The target, a DUF503 domain-containing protein from Coprothermobacter: MFVGSLRLKLLINGSRTLKDKRQVVRSILDTVRSRRNVAAAEVGSLDNTSVAELGFATVNGQMNKVRESVDWIVNFIQDNYDLEILEQEITVY

The starting binder, a nanobody: QVQLVESGGGLVQAGGSLRLSCAASGSLSNIFGAGWYRQAPGKQRELVAAIISSGRIRYADSVKGRFTLSRDNAKNTVYLQMNSLKPEDTAVYYCNVIKRGEYWGQGTQVTVSS

Folding the sequences together gives this model.
């Protein structure tokens, strides 16, 4: 059994209020969960109007499947949202 | 809340062109992104092209230079111009819109014969 953990620190372009940020964060979390079997949450920078820290976790019997899911999440976010990834941390157990 | 209808698919010979259209029945205002995905038999659905709210467009490496994504805001429509088609482009093409959640069309078949 392998567990994949992904922590992202994102700068959300054009976000000026907590409402702006929360709309983007909620869309990311809901869409990722709908496309993949992952747990997802905002895990830091909760009071920052333009920076969000998101955590994701997934489990699989195969390490390559865990890595594929984590890589997919990163690519999906970069492809579909106007933001920059400031920090990325991937851990597989 | 948003319904998406694809059109423009069909059968074409290699080297040919098709233009896919995705018409939205709901508002496309305040979306985060829109684009096209494709799924060939026995393969996972993959991104073809996407446009985000800023207007930045991303293409899959396999279609760069051959496919062009565009958007007509007045018509709530996203287009995919597909040129120099190859048999490996054969797939069901799906329109996708991301707002709070995501919306998918039912897909349009593109078949490229050699």
């Amino acid at each position: 059994m392998f567990v994949g953990s992904l922590r992202l620190k994102l700068l959300i372009n054009g976000s000026r209020t907590l409402k702006d940020k929360r709309q983007v964060v909620r869309s990311i979390l809901d869409t990722v969960r709908s496309r993949r079997n992952v747990a997802a949450a905002e895990v830091g920078s909760l009071d920052n109007t333009s920076v969000a820290e998101l955590g994701f976790a997934t489990v699989n019997g195969q390490m390559n499947k865990v890595r594929e899911s984590v890589d997919w999440i990163v690519n999906f976010i970069q492809d579909n949202y106007d933001l920059e990834i400031l920090e990325q941390e991937i851990t597989v157990y | 809340q948003v319904q998406l209808v694809e059109s423009g698919g069909g059968l074409v010979q290699a080297g040919g062109s098709l233009r896919l259209s995705c018409a939205a029945s709901g508002s496309l205002s305040n979306i985060f992104g829109a684009g096209w995905y494709r799924q060939a038999p026995g393969k996972q659905r993959e991104l073809v092209a996407a446009i985000i709210s800023s207007g930045r467009i991303r293409y899959a490496d396999s279609v760069k230079g051959r496919f062009t994504l565009s958007r007509d805001n007045a018509k709530n429509t996203v287009y995919l111009q597909m040129n120099s088609l190859k048999p490996e482009d054969t797939a069901v093409y799906y329109c996708n819109v991301i707002k709070r959640g995501e919306y998918w069309g039912q897909g349009t078949q593109v078949t490229v014969s050699s």

The site is mostly helical. It joins target residues Gln23, Val24, Ser27, Thr31, Ser34 and Arg35 with Phe76, Gln78, Asp79 and Asp82's neighbour Asn80, and extends into a loop at Tyr81 and Asp82. All structures and effects on binding described here come from computation, not experiment. Each design makes one replacement in the current lead, the best binder so far, which at first is the starting nanobody.

Binder Glu102, in CDR3, forms a salt bridge with target Arg35, hydrogen-bonds to Ser34 and rests against Thr31. With p.Glu102Val, does the binder become less sticky toward the target?

Prediction: Yes, less sticky. The variant cannot be placed reliably on the target, so its contacts are unknown. Valine has no charge to pair with Arg35, which probably accounts for the loss.

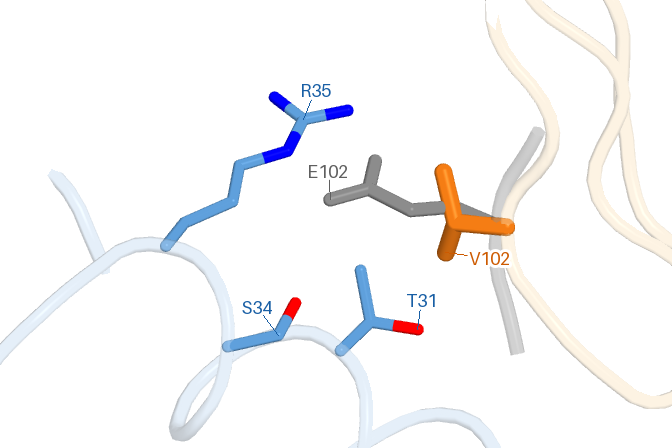
p.Glu102Val is overlaid on the earlier pose beside target Thr31, Ser34 and Arg35, with the old side chain gray, the new one orange and target residues blue. These views use one predicted model apiece and draw its polar contacts as dashes; a bond that most other predictions lack is treated as absent in the text.

Binder Ser54, in CDR2, only grazes target Asp82. Is it correct to say that p.Ser54Arg outperforms the current lead in binding?

Prediction: No, it underperforms. No dependable pose emerges. Arginine could in principle pair with aspartate, but it may be too bulky for this spot.

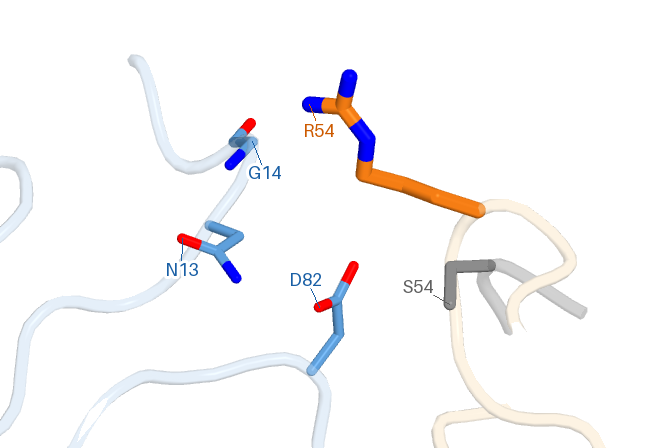
p.Ser54Arg is shown with target Asn13, Gly14 and Asp82.

The replacement p.Ser54Ala removes the hydroxyl from the same binder serine beside target Asp82. Does it weaken the interaction?

Prediction: Yes, it weakens the interaction. The pose is again uncertain. Since a small side chain also does worse, the hydroxyl itself may matter, although its faint contact does not establish why.

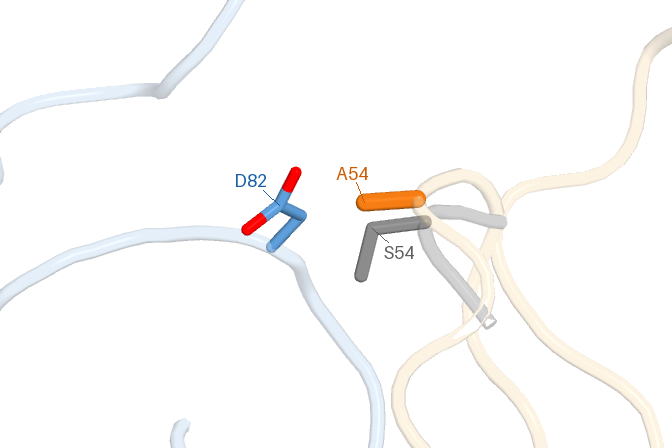
p.Ser54Ala is shown with target Asp82.

Binder Arg100, in CDR3, lies against target Arg26, bringing positive charges together. Would p.Arg100Asp bind more weakly than the current lead, or more strongly?

Prediction: Probably neither; the two are roughly equal, and Arg100 stays. Asp100 brushes target Ser27 and Asp30. Any relief from repulsion may be offset elsewhere, as binder Asn96 and Glu102 lose hydrogen bonds to target Arg35 and Ser34, respectively.

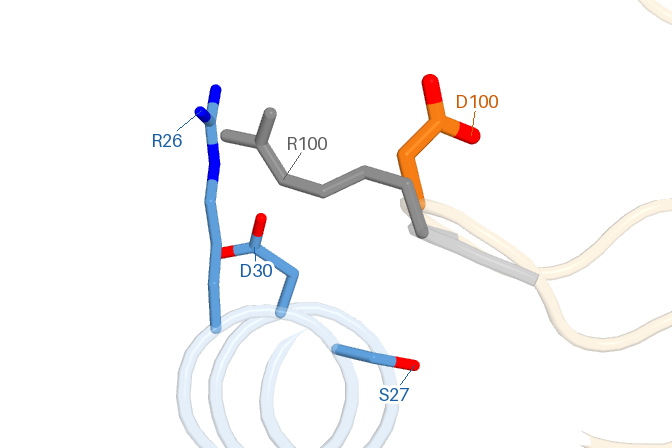
p.Arg100Asp is shown with target Arg26, Ser27 and Asp30.

Binder Gly33, in CDR1, scarcely reaches target Asn80. If p.Gly33Ser were the only difference from the current lead, would binding remain the same?

Prediction: No, it would increase greatly, and this design becomes the current lead. Ser33 sits against Asn80 and hydrogen-bonds to it. Nearby, binder Ser54 settles against target Asp82, while binder Ile52 loses its packing with target Tyr81. The small hydroxyl side chain probably fills a gap and gives the Asn80 amide a partner.

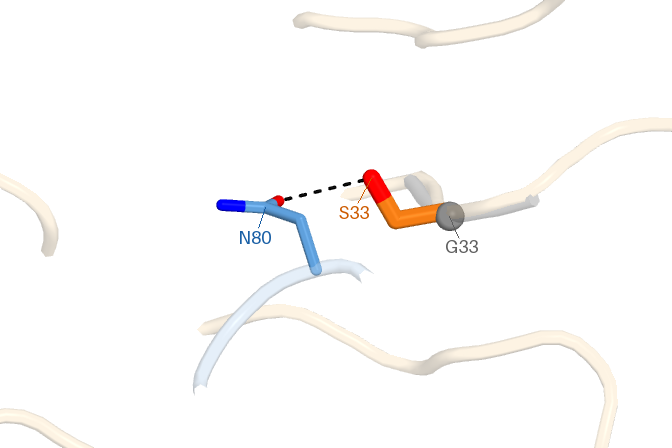
p.Gly33Ser is shown with target Asn80.

Binder Phe32, in CDR1, nestles among target Gln23, Val24, Ser27 and Tyr81. Say p.Phe32Leu goes into the binder. Gain, loss, or no real change in binding?

Prediction: Loss. Leu32 keeps Val24 and Tyr81 but no longer presses against Gln23 or Ser27. Leucine is hydrophobic too, yet it seems unable to cover the patch as the broad ring does.

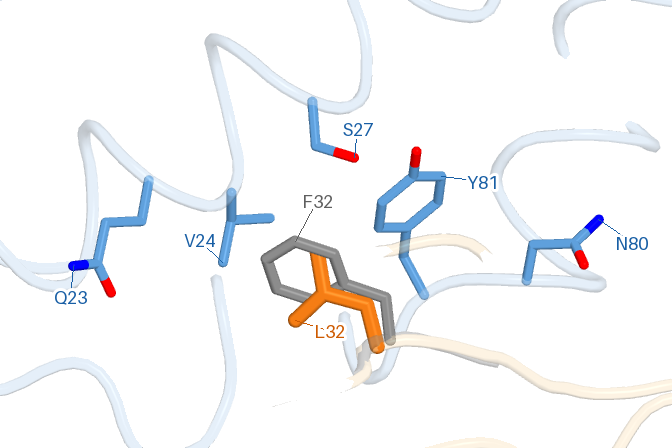
p.Phe32Leu is shown with target Gln23, Val24, Ser27 and Tyr81.

Binder Ser54 now rests against target Asp82. With p.Ser54Lys, does the binder become less sticky?

Prediction: Yes, far less sticky. Lys54 merely skims target Asn13, Gly14 and Asp82, forming no salt bridge. Binder Tyr37 and Asn96 lose their hydrogen bonds to target Arg35, with Tyr37 switching to target Asn80. As with arginine, a long side chain may fit poorly and disturb the wider interface.

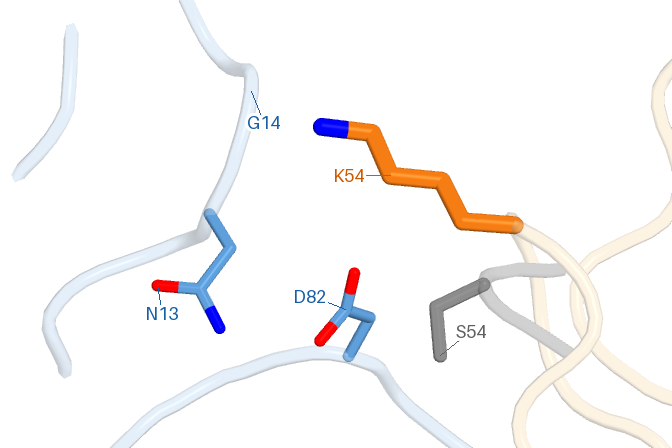
p.Ser54Lys is shown with target Asn13, Gly14 and Asp82.

Binder Arg100 still adjoins target Arg26, and its backbone hydrogen-bonds to target Ser27. Is it correct to say that p.Arg100Lys outperforms the current lead?

Prediction: No, performance is on par, and the lead is unchanged. Lys100 makes only glancing contact with Ser27, and binder Lys99 loses its backbone hydrogen bond to that residue. With either charge tolerated, side chain 100 appears to contribute little.

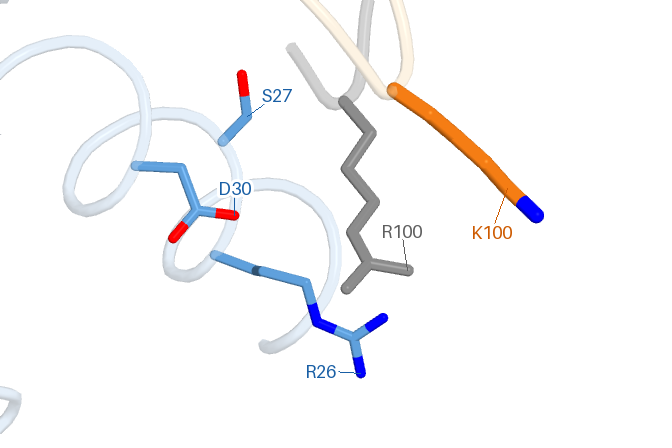
p.Arg100Lys is shown with target Arg26, Ser27 and Asp30.

Binder Ile98, in CDR3, presses against target Phe76 and Asn80. Does p.Ile98Asp weaken the interaction?

Prediction: Yes, it weakens the interaction severely. There is no trustworthy pose to inspect. The likely cost is losing hydrophobic packing while pulling a charged group out of water and placing it beside an aromatic ring.

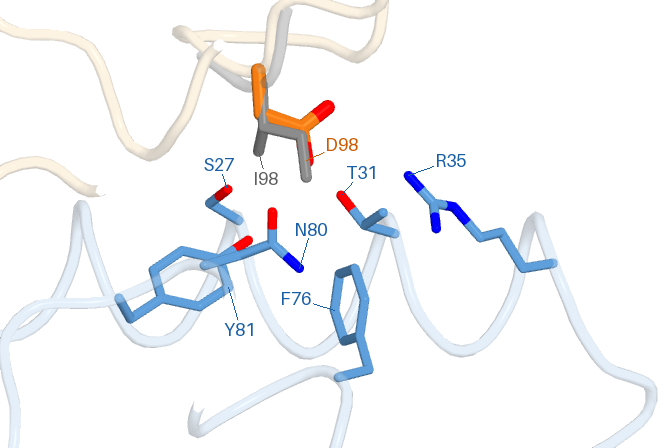
p.Ile98Asp is overlaid on the earlier pose among target residues including Phe76, Asn80 and Tyr81.

Binder Ile52, in CDR2, lies against target Asn80 and Asp82. Would p.Ile52Thr bind more weakly than the current lead, or more strongly?

Prediction: More strongly, most likely, and Thr52 joins Ser33 in the current lead. It fits against target Asn80, Tyr81 and Asp82 and hydrogen-bonds to Asp82, as binder Ser53 and Ser54 now do too. Threonine keeps a branched shape but is smaller and polar, which probably lets the loop gather its hydroxyls around the aspartate.

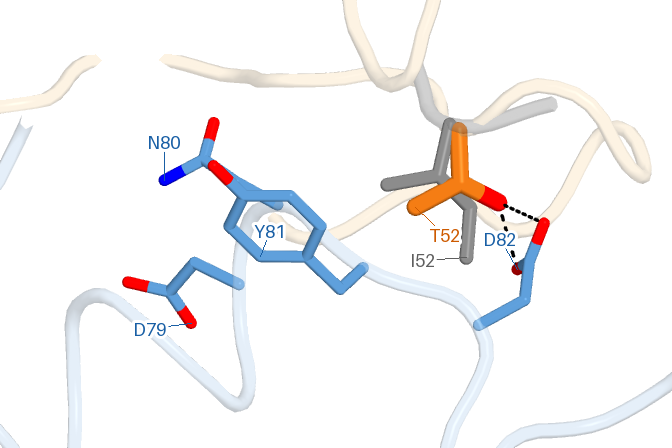
p.Ile52Thr is shown with target Asp79, Asn80, Tyr81 and Asp82.

Binder Ser33 touches and hydrogen-bonds to target Asn80. Say p.Ser33Thr adds a methyl group there. Gain, loss, or no real change in binding?

Prediction: Loss. Thr33 still meets Asn80, hydrogen-bonding to its backbone. Although some packing is gained elsewhere, binder Leu47, Thr52 and Trp104 lose theirs with target Asp79, Asp82 and Arg35, respectively. The methyl may nudge the binder out of a close fit.

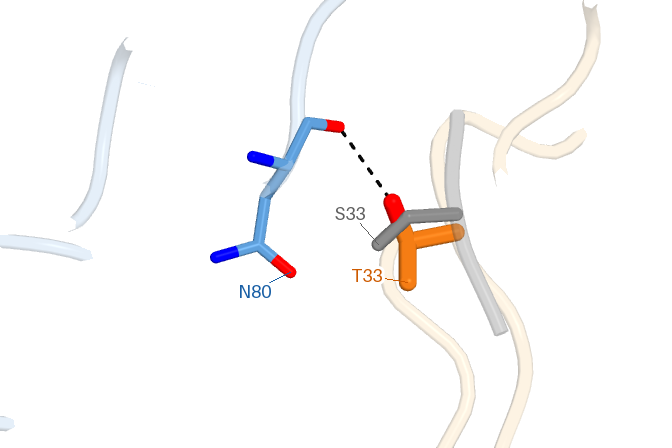
p.Ser33Thr is shown with target Asn80.

Binder Asn96, in CDR3, only brushes target Arg35 in the current lead. With p.Asn96Gln, does the binder become less sticky?

Prediction: Yes, less sticky. Gln96 grazes target Arg35 and Asn80, while Arg35 loses its hydrogen bond with binder Tyr37 and its packing with binder Trp104. The longer side chain may disrupt these framework contacts without supplying a substitute.

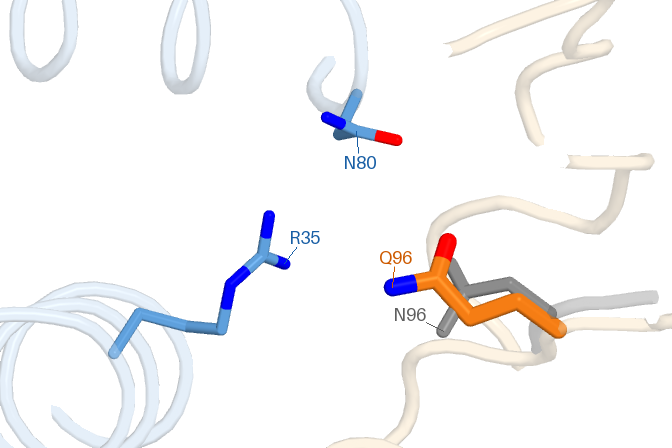
p.Asn96Gln is shown with target Arg35 and Asn80.

The replacement p.Asn96Tyr puts a ring at the same binder position, where asparagine lightly touches target Arg35. Is it correct to say that this design outperforms the current lead?

Prediction: No, it underperforms. Tyr96 gains a hydrogen bond to target Asn80, but binder Tyr37 and Trp104 again lose their hold on Arg35. Both replacements suggest that extra bulk here comes at the neighbours' expense.

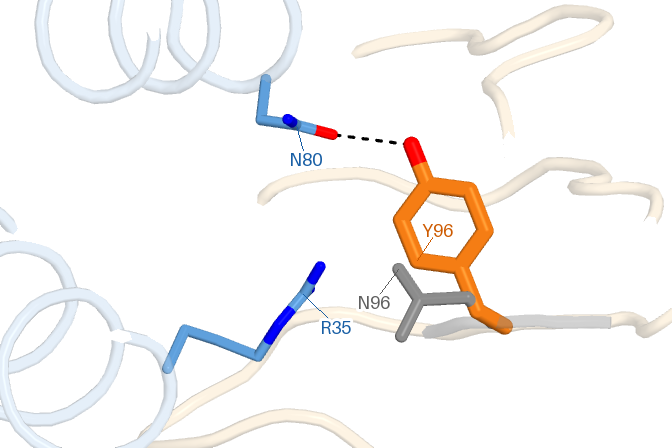
p.Asn96Tyr is shown with target Arg35 and Asn80.

Binder Ser54 now hydrogen-bonds to target Asp82 through both backbone and side chain. Does p.Ser54Asp weaken the interaction?

Prediction: Yes, it weakens the interaction. Asp54 sits against Asp82, and binder Thr52 and Ser53 lose their hydrogen bonds to that target residue. Repulsion between the carboxylates is the likely cause, along with loss of the hydroxyl that every replacement tried here lacks.

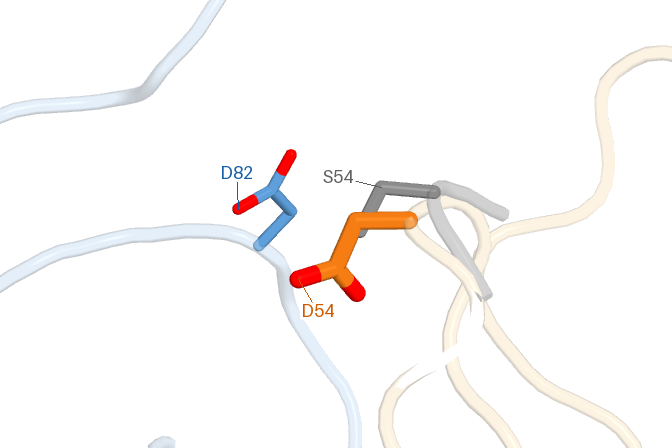
p.Ser54Asp is shown with target Asp82.

Binder Thr52 contacts target Asn80, Tyr81 and Asp82, with a hydrogen bond to Asp82. Would p.Thr52Met bind more weakly than the current lead, or more strongly?

Prediction: Much more weakly, most likely. Met52 touches the same residues without the hydrogen bond. Binder Tyr37 switches from target Arg35 to Asn80, and binder Arg56 loses its bond to the backbone of target Gln78. Like isoleucine, methionine seems less suited to this polar spot than a compact hydroxyl side chain.

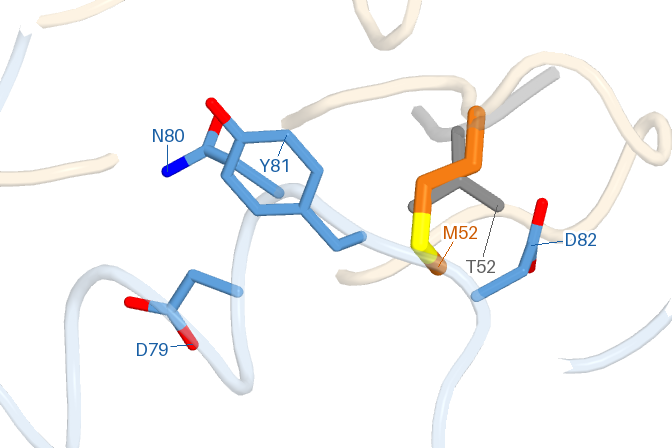
p.Thr52Met is shown with target Asp79, Asn80, Tyr81 and Asp82.

Binder Ala50, in CDR2, is just within reach of target Asp79 and Asn80. If p.Ala50His were the only difference from the current lead, would binding remain the same?

Prediction: No, it would decrease sharply. His50 lies against Asp79 and hydrogen-bonds to its backbone, while binder Arg58 gains packing there and binder Leu47 loses it. These contacts do not explain so large a drop, though the ring may be cramped.

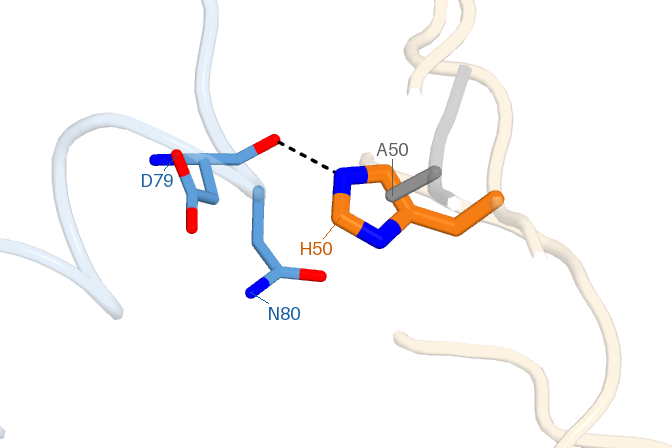
p.Ala50His is shown with target Asp79 and Asn80.

Binder Glu102 rests against target Thr31 and Arg35, forming a salt bridge with the latter. Say p.Glu102Asp shortens this side chain. Gain, loss, or no real change in binding?

Prediction: Gain, and this design becomes the current lead. Asp102 keeps the Thr31 contact and the salt bridge. A shorter acid may retain the charge that valine lacks with less flexibility to give up on binding. The contacts alone do not explain the gain, since binder Arg58 loses a salt bridge to target Asp79 and binder Lys99 a backbone hydrogen bond to target Ser27.

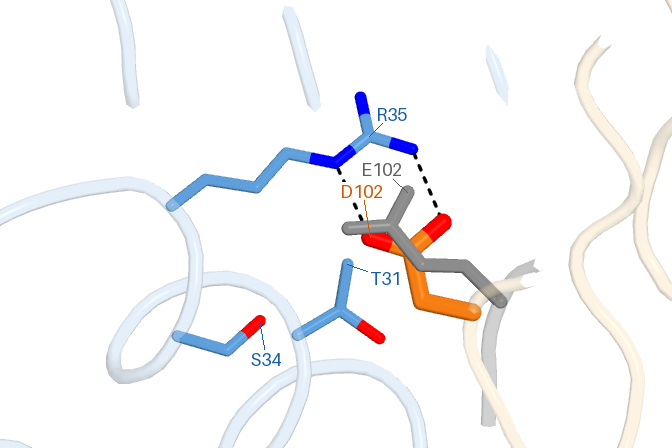
p.Glu102Asp is shown with target Thr31, Ser34 and Arg35.

The best design overall is p.Gly33Ser + p.Ile52Thr + p.Glu102Asp, which has a confidently modelled interface and is predicted to bind far better than the starting nanobody: QVQLVESGGGLVQAGGSLRLSCAASGSLSNIFSAGWYRQAPGKQRELVAAITSSGRIRYADSVKGRFTLSRDNAKNTVYLQMNSLKPEDTAVYYCNVIKRGDYWGQGTQVTVSS

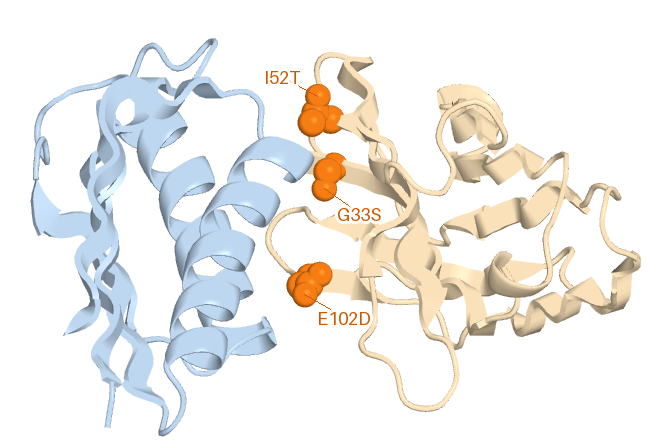
The final complex is shown with the target pale blue, the binder pale orange and the side chains that differ from the start as orange spheres.

For this target, the predictions favor small hydroxyl side chains facing Asn80 and Asp82: binder Ser33 for the former, and Thr52, Ser53 and Ser54 for the latter, joined by a salt bridge from binder Arg56. They favor an aromatic ring at binder position 32 over target Val24 and Tyr81, and a hydrophobic residue at 98 against target Phe76. Target Arg35 is best served by an acid at binder position 102, preferably aspartate, with binder Tyr37, Asn96 and Trp104 around it. Binder position 100 tolerates either charge.

The predictions disfavor added bulk at binder positions 33, 50 and 96, a long nonpolar chain at 52, a buried acid at 98, loss of the acid at 102, and every tested departure from serine at 54. A new hydrogen bond is not enough to expect tighter binding when the side chain making it unsettles the contacts around it.